# Side-chain changes in a minibinder against a bacterial DUF4440 domain-containing protein

The target is a bacterial DUF4440 domain-containing protein.

Target sequence: MITRKAMRPRDVANQISECITEGNMENILDFFHSDYLMSFPPTESPKSGLDTIKTSFQPFIDAKAKLISNVTGELINGDIALLQADWSIVDTQGNVMGEGASTEVLKQREDGSWQYFIDCPLGLPLINK

Starting minibinder sequence: SRRERYEDNSLARFILYQVAYSIRRARRAGGDRSEEARRLALERYGPVASKYFDSPEEAVDFAEELVDQ

Co-folded model of the target and the binder:
């Protein structure tokens, strides 16, 4: 059963942060579009699929890490949103495990809620080799 | 090998990518001054790296290998 949704694109990361705290992987998965694509790290080929999401978030659930995200830019065109955010993930002692400035594309579902469609936690994939 | 141990741990792997990104950014800003990039990475990630690697220095060594590829 899905218990959390975000009705604004800028709220998705905060809802995911609550899901991490609750250990609710099934709800985390529902914040991602079925065709979701992630670029992380930007030096490797992009990844997709539910296993990518599970691999990314299960360790944070296990460590009881806290995701902190502050949307710094937003452009909404109908059912598509382009976001930029400053994010960090901290352990239970407040030590930084990771941080970055992300570029994110979200799509709106028929019920009005938003899902990640493209996520680039450290920016777009590098094209210069 | 020691790298294989870290490649099997998803959280250590995530932290390693973050350290590598930190080094890459510092080298670009500082004109490829490896000692300063290393110092900044140890300062920022040392505490968390100590939990998932044998030492923070080991994590940075692996991250430098990734950056230098």
């Amino acid at each position: 059963m899905i218990t959390r949704k975000a009705m604004r694109p800028r709220d998705v990361a905060n809802q995911i942060s609550e899901c991490i705290t609750e250990g609710n992987m099934e709800n985390i998965l529902d914040f991602f579009h079925s065709d979701y694509l992630m670029s992380f790290p930007p030096t490797e080929s992009p990844k997709s699929g539910l296993d990518t999401i599970k691999t990314s978030f299960q360790p944070f659930i296990d460590a009881k890490a806290k995701l902190i995200s502050n949307v710094t830019g937003e452009l909404i065109n109908g059912d598509i949103a382009l976001l930029q955010a400053d994010w960090s993930i901290v352990d239970t002692q407040g030590n930084v495990m990771g941080e970055g400035a992300s570029t994110e594309v979200l799509k709106q579902r028929e019920d009005g809620s938003w899902q990640y469609f493209i996520d680039c936690p450290l920016g777009l994939p590098l094209i210069n080799k | 090998s020691r790298r294989e141990r870290y490649e099997d741990n998803s959280l250590a792997r995530f932290i390693l990518y973050q350290v590598a990104y930190s080094i890459r950014r510092a080298r670009r800003a500082g004109g490829d001054r490896s000692e300063e990039a290393r110092r900044l990475a140890l300062e920022r990630y040392g505490p968390v790296a100590s939990k998932y690697f044998d030492s923070p220095e080991e994590a940075v060594d692996f991250a430098e290998e990734l950056v230098d590829q």

All structures and outcomes are computed rather than measured, with the effect of each change inferred from the modelled interface.

## 1. Phe14→Arg

Changing Phe14→Arg in the binder's second helix is predicted to impair binding. Phe14 occupies a hydrophobic pocket formed by target Phe40, Phe60, Trp87, Ile89, Met97 and Gly98. Arginine keeps only Phe40 of these and hydrogen-bonds to target Ser56, while binder Tyr45 loses contact with target Met97. The charged side chain appears to be a poor substitute for an aromatic ring here, and the starting design is kept.

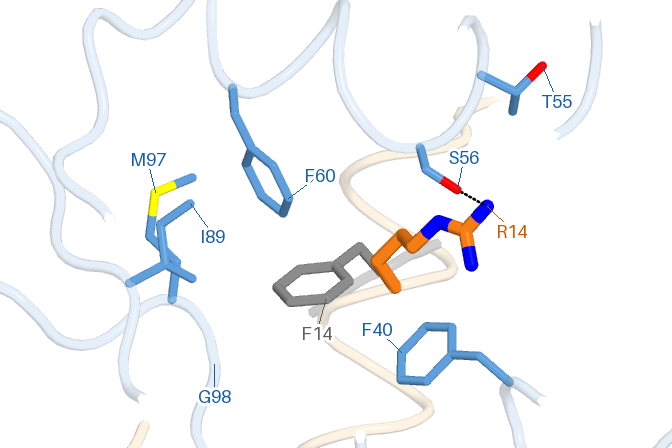
Binder Phe14→Arg, with the old side chain in gray, the new one in orange, and target residues including Phe40, Ser56 and Phe60 in blue. These views use one predicted model apiece and draw its polar contacts as dashes; the text counts only contacts that most of the models share.

## 2. Leu11→Ile and Tyr21→His

With Leu11→Ile and Tyr21→His, both in binder helix 2, predicted affinity increases. Ile11 touches target Pro59, Phe60 and Met97 as leucine did, and the smaller His21 ring takes over tyrosine's contact with target Leu122. The unchanged partners do not explain the gain, and this step does not separate the two changes. Both are carried forward.

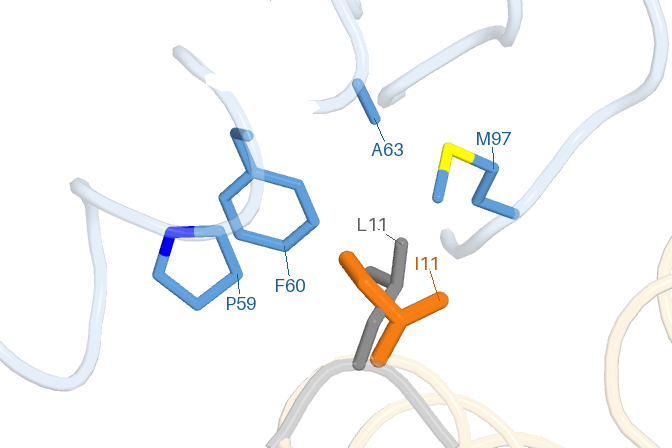
Binder Leu11→Ile beside target Pro59, Phe60, Ala63 and Met97.

## 3. Ile11→Tyr and Phe14→Ile

Together, the binder changes Ile11→Tyr and Phe14→Ile are predicted to diminish binding sharply. The original residues lie a helical turn apart and share target Phe60 and Met97. The variant cannot be placed reliably on the target, so its contacts are unknown. Tyrosine may crowd position 11, or isoleucine may underfill the pocket at position 14, or both. Neither change is kept.

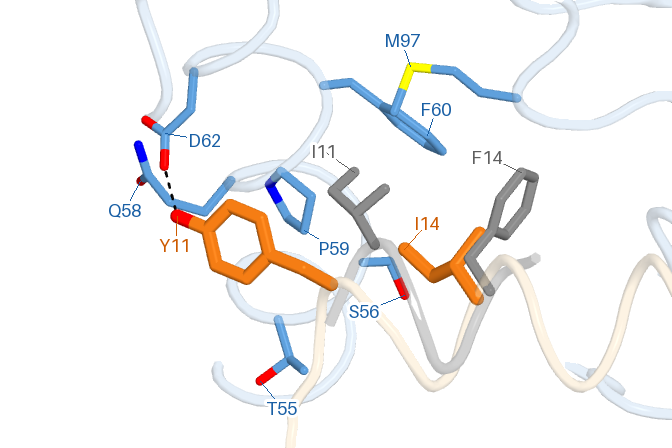
Binder Ile11→Tyr and Phe14→Ile, with target residues including Pro59, Phe60 and Met97.

## 4. Tyr45→Asp

Predicted affinity decreases steeply with Tyr45→Asp in binder helix 3. Tyr45 rests against target Met97 in the best design so far, whereas the aspartate variant has no dependable bound arrangement. A short carboxylate probably cannot replace the ring's nonpolar surface, and it may also be repelled by nearby target Glu99. Tyrosine stays.

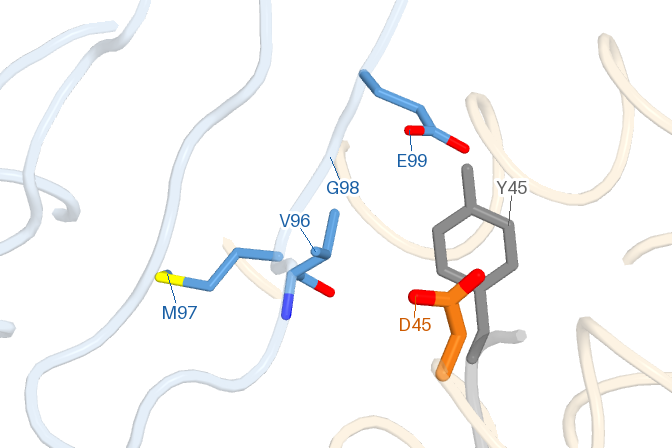
Binder Tyr45→Asp with the target stretch from Val96 to Glu99.

## 5. Tyr17→Ile

The helix 2 change Tyr17→Ile is predicted to improve binding. Binder Tyr17 contacts target Phe40 and Pro41 and hydrogen-bonds to target Glu44. Isoleucine retains the nonpolar contacts and gives up the glutamate. This suggests that a compact hydrophobic side chain suits this target loop and that the hydrogen bond contributes little, perhaps because water competes for it. Ile17 joins the best design so far.

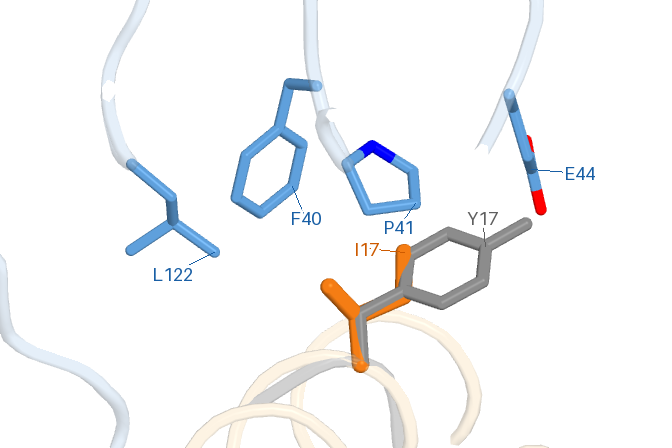
Binder Tyr17→Ile near target Phe40, Pro41, Glu44 and Leu122.

## 6. Pro47→Ser and Val48→Thr

Introducing Pro47→Ser and Val48→Thr into binder helix 3 is predicted to impair binding. Pro47 lies against target Asn95, which serine only grazes. Val48 contacts target Val96 and Met97, while threonine keeps Met97 and forms a hydrogen bond to the Val96 backbone. The new bond apparently fails to offset the loss of nonpolar surface, although either change could be responsible. Both are discarded.

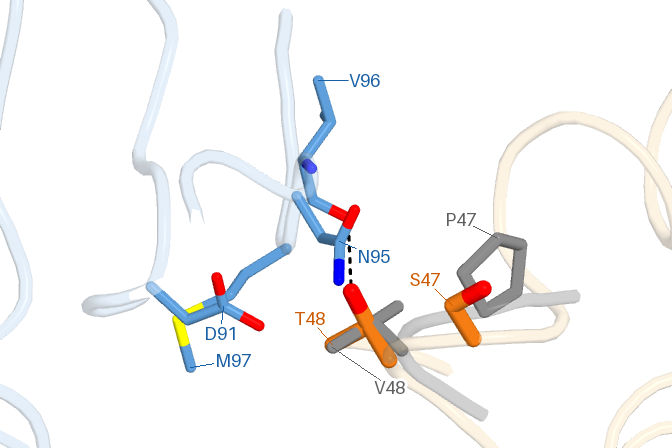
Binder Pro47→Ser and Val48→Thr facing target Asp91, Asn95, Val96 and Met97.

## 7. Pro47→Gly

When the binder receives Pro47→Gly alone, predicted affinity decreases. Glycine has no side chain and preserves little of proline's contact with target Asn95. The loss may reflect that thinner contact, the greater flexibility glycine allows in helix 3, or both. Pro47 is retained.

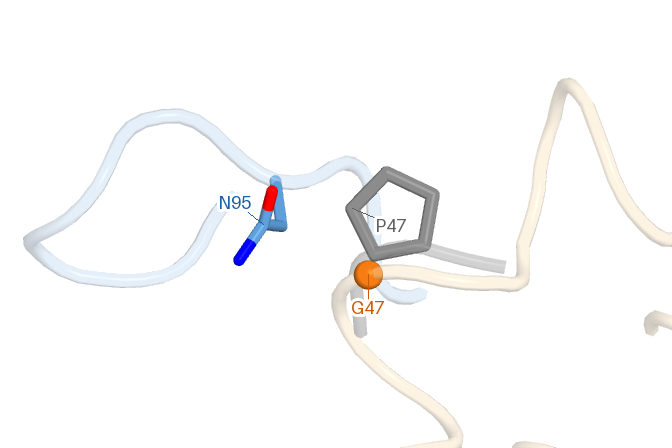
Binder Pro47→Gly next to target Asn95.

## 8. Ile11→Leu

The reversal Ile11→Leu leaves predicted affinity essentially unchanged. Binder Ile11 now touches target Pro59 and Met97, and leucine additionally reaches target Phe60 without evident benefit. The similar performance of the two isomers hints that Tyr21→His supplied the gain in step 2, although the binder has since changed at position 17. Ile11 stays.

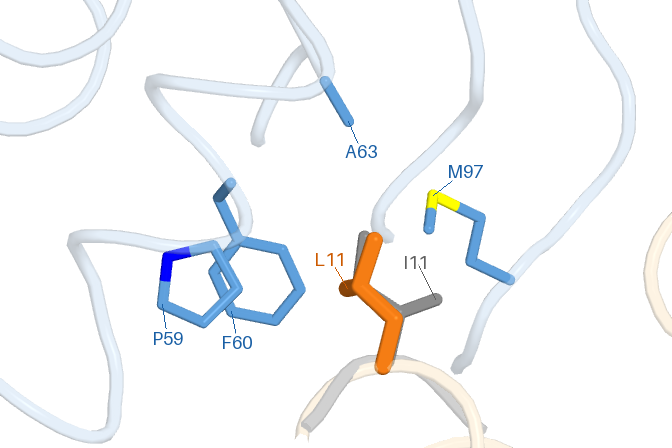
Binder Ile11→Leu among target Pro59, Phe60, Ala63 and Met97.

## 9. Gln18→Val and Val48→Ala

Combining Gln18→Val in binder helix 2 with Val48→Ala in helix 3 is predicted to boost binding. Val18 stays against target Gly98 but lacks glutamine's hydrogen bond to the target Glu99 backbone. Ala48 keeps target Met97 and exchanges Val96 for Asn95.

Nearby, binder Tyr45 gains contacts with target Val96 and Glu99, including a hydrogen bond to the latter, while binder Arg44 loses its contact with Val96. The smaller side chains may let Tyr45 settle against the target strand, but neither change can be credited alone. Both are carried forward.

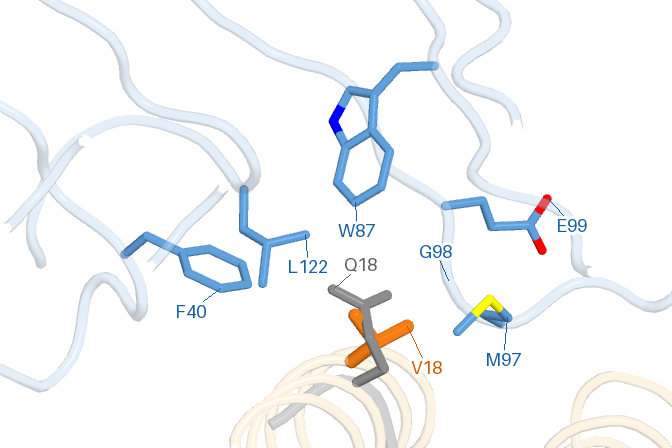
Binder Gln18→Val with target residues including Trp87, Gly98 and Glu99.

## 10. Phe14→Tyr and Ala48→Leu

A large decrease in predicted affinity follows the binder changes Phe14→Tyr and Ala48→Leu. Beforehand, Phe14 fills the pocket around target Phe60, Trp87 and Ile89, and Ala48 meets target Asn95 and Met97. The variant's position on the target is uncertain. A hydroxyl buried in the nonpolar pocket and excess bulk at position 48 are both plausible causes. The design from step 9 stands.

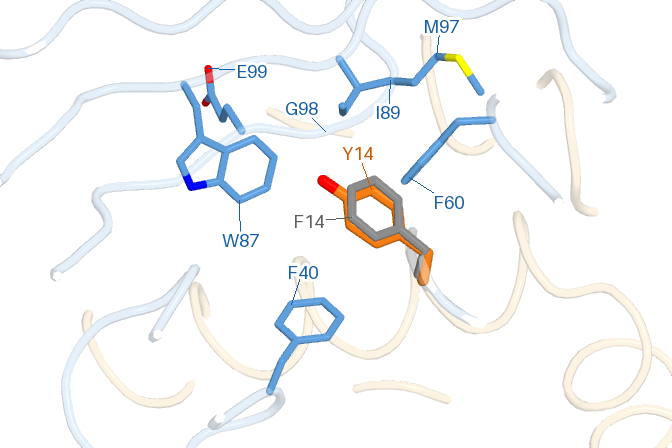
Binder Phe14→Tyr with target residues including Phe40, Phe60, Trp87 and Ile89.

## 11. Tyr45→Met

Tyr45→Met in binder helix 3 is predicted to diminish binding. Tyrosine contacts target Val96 and hydrogen-bonds to Glu99, whereas methionine only brushes target Val96, Met97 and Gly98. A new contact between binder Arg24 and target Thr43 does not make up the difference. Taken with step 4, this suggests that the site favors tyrosine's broad ring, with the hydroxyl now helping too. Tyr45 is kept.

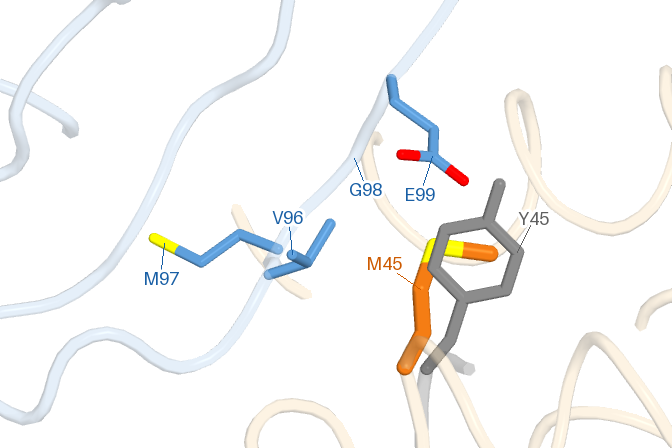
Binder Tyr45→Met alongside target Val96, Met97, Gly98 and Glu99.

## 12. Ile11→Leu

Applied to the design from step 9, Ile11→Leu has no appreciable effect on predicted binding. Leucine again adds target Phe60 to the contacts with Pro59 and Met97. Binder Ile15, Arg44 and Tyr45 also gain contacts with target Met97, Val96 and Gly98, respectively. These additions bring no evident advantage, and isoleucine remains.

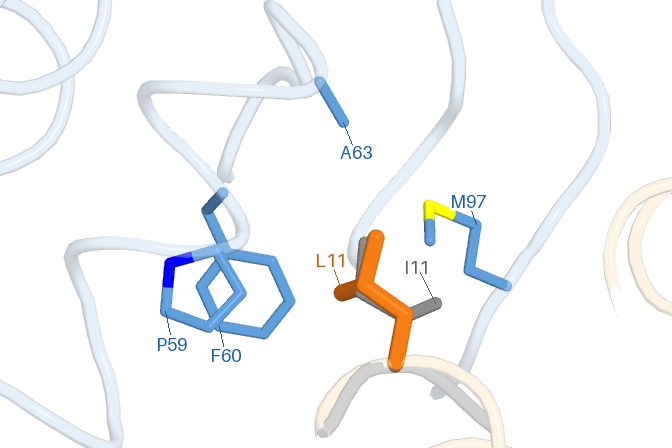
Binder Ile11→Leu and the target patch of Pro59, Phe60, Ala63 and Met97.

## 13. Ser10→Pro and Leu16→Ala

Predicted affinity increases with Ser10→Pro and Leu16→Ala in binder helix 2. Pro10 meets target Pro59 as serine did, and neither residue at position 16 has a consistent target contact. Elsewhere, binder Ile15 gains target Met97, binder Tyr45 gains target Gly98, and binder Arg13 is no longer close to the like-charged target Lys47.

Proline is often well tolerated at the start of a helix and may steady this one, while alanine may alter the binder's internal packing. Either could adjust the fit indirectly. Both enter the best design so far.

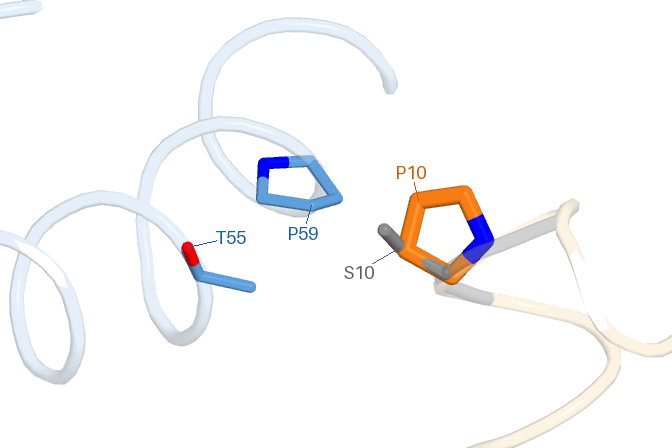
Binder Ser10→Pro near target Thr55 and Pro59.

## 14. Asn9→His and Ile11→Leu

The pair Asn9→His and Ile11→Leu is predicted to leave binding much as it is. Binder position 9, in the loop before helix 2, makes no lasting target contact with either side chain. Leu11 touches target Phe60 as well as isoleucine's partners, Pro59 and Met97, in keeping with its earlier neutral behavior. Neither change is adopted.

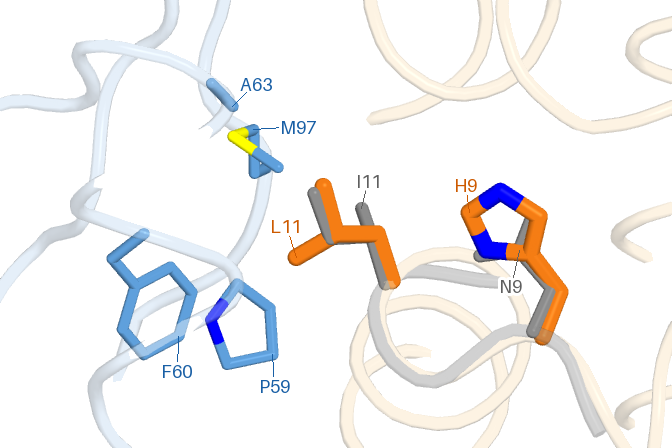
Binder Asn9→His and Ile11→Leu, with target Pro59, Phe60, Ala63 and Met97.

## 15. Ile11→Leu and Val19→Met

Predicted affinity holds roughly level with Ile11→Leu and Val19→Met in binder helix 2. Leucine keeps target Pro59 and Met97 and picks up Phe60. Neither valine nor methionine at position 19 consistently engages the target, which probably explains why the longer side chain is tolerated. The best design so far is unchanged.

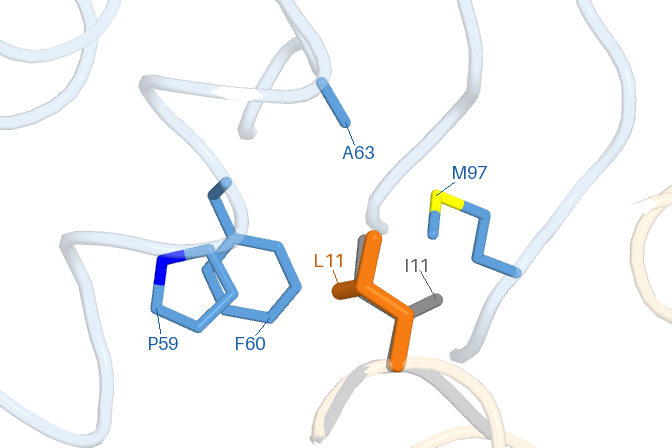
Binder Ile11→Leu opposite target Pro59, Phe60, Ala63 and Met97.

## 16. Phe14→Ile and Arg28→Ile

Making Phe14→Ile and Arg28→Ile in binder helix 2 is predicted to impair binding. Ile14 still reaches target Phe40 and Phe60 but loses Trp87, Ile89, Met97 and Gly98. Ile28 loses arginine's marginal contact with target Leu126. Binder Ile11 gains target Phe60, but binder Tyr45 loses target Gly98 and binder Arg13 again approaches target Lys47. An underfilled pocket is the likelier cause, though position 14 is not tested alone here. Both changes are dropped.

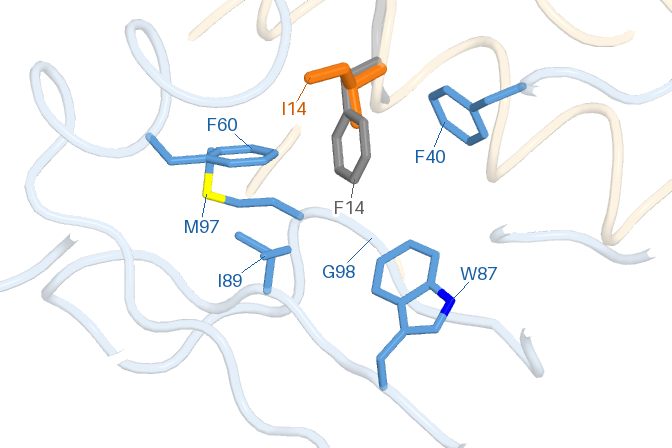
Binder Phe14→Ile amid target Phe40, Phe60, Trp87, Ile89, Met97 and Gly98.

## 17. Val18→Lys and Tyr52→Arg

With Val18→Lys in binder helix 2 and Tyr52→Arg in helix 3, predicted affinity decreases greatly. Val18 and Tyr52 cover target Gly98 and Met97, respectively, and no reliable complex emerges once they are replaced. Long, positively charged side chains are probably costly to bury against this uncharged part of the strand, although their separate effects are unknown. Valine and tyrosine are retained.

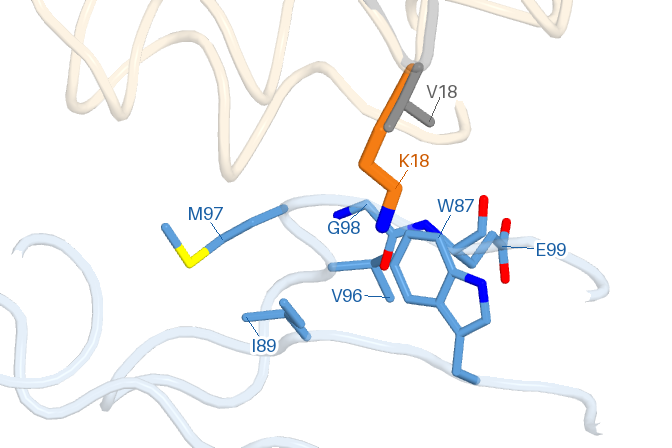
Binder Val18→Lys, with the variant laid onto the earlier design's pose, near target residues including Trp87, Met97, Gly98 and Glu99.

## 18. Ile11→Leu

On its own in the design from step 13, Ile11→Leu makes little difference to predicted affinity. Both binder side chains contact target Pro59 and Met97, and only leucine extends to Phe60. The agreement across backgrounds suggests that this patch accepts either branched aliphatic residue. Ile11 is kept.

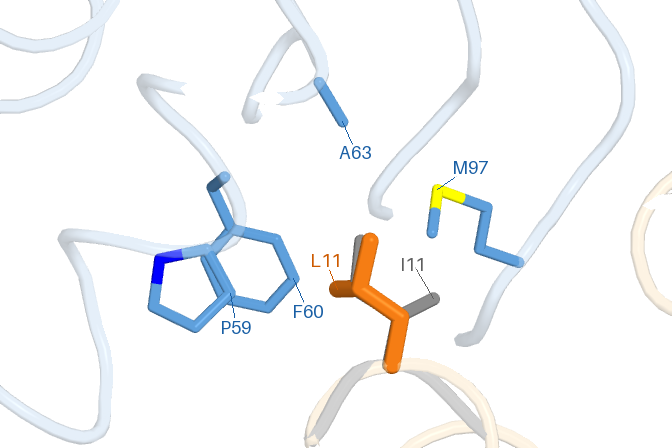
Binder Ile11→Leu shown with target Pro59, Phe60, Ala63 and Met97.

## 19. Pro47→Gly and Glu58→Asp

Predicted binding is about the same after Pro47→Gly in binder helix 3 and Glu58→Asp in helix 4. Glycine again loses most of the contact with target Asn95, and neither acidic residue at position 58 regularly meets the target. The contacts do not explain the difference from step 7, though Asp58 or the intervening changes may offset the loss of proline. Neither change is carried forward.

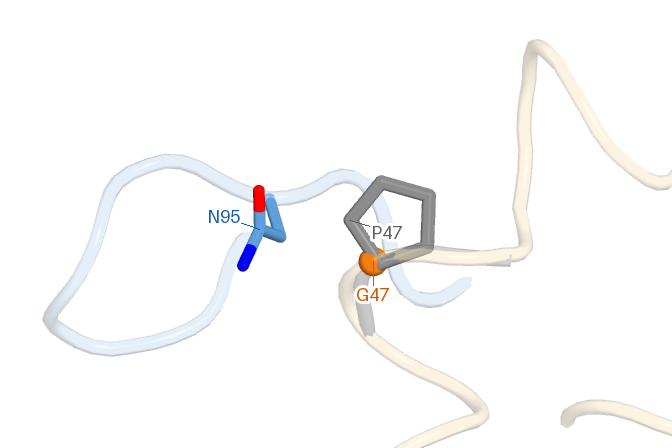
Binder Pro47→Gly beside target Asn95.

## The best design and what the target favors

The best design overall comes from step 13. It carries Ser10→Pro, Leu11→Ile, Leu16→Ala, Tyr17→Ile, Gln18→Val, Tyr21→His and Val48→Ala. Its interface is modelled with confidence, and it is predicted to bind far better than the starting design.

Final minibinder sequence: SRRERYEDNPIARFIAIVVAHSIRRARRAGGDRSEEARRLALERYGPAASKYFDSPEEAVDFAEELVDQ

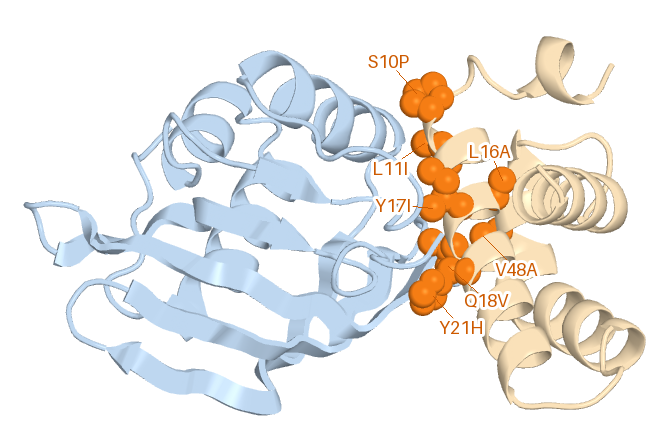
The final complex, with the target in pale blue, the binder in pale orange, and side chains that differ from the start as orange spheres.

The predictions favor a largely nonpolar binder face built around Phe14 and Tyr45. Phe14 fills the pocket lined by target Phe40, Phe60, Trp87, Ile89, Met97 and Gly98. Every variant with arginine, isoleucine or tyrosine there fares worse, although only arginine is tested alone. Tyr45 lies along target Val96, Gly98 and Glu99 and hydrogen-bonds to the glutamate, and neither aspartate nor methionine is an adequate replacement.

Around these anchors, the predictions favor compact binder side chains: isoleucine or leucine at position 11 against target Pro59 and Met97, and isoleucine at 17 against target Phe40 and Pro41. Binder Pro10, Ala16, Val18, His21 and Ala48 each come from a favorable pair, so their individual value is less certain. Proline at binder position 47, against target Asn95, is preferred to glycine in one background but appears dispensable in another. At the rim, binder Arg13, Arg44 and Lys51 form modelled salt bridges with target Glu44, Glu99 and Asp91, respectively, though no step tests them directly.

The predictions disfavor charge at binder positions 14 and 45 and, on the evidence of paired changes, positive charge at 18 and 52, tyrosine at 11, and leucine or threonine at 48. Overall, they appear to reward a close nonpolar fit more consistently than additional contacts or hydrogen bonds.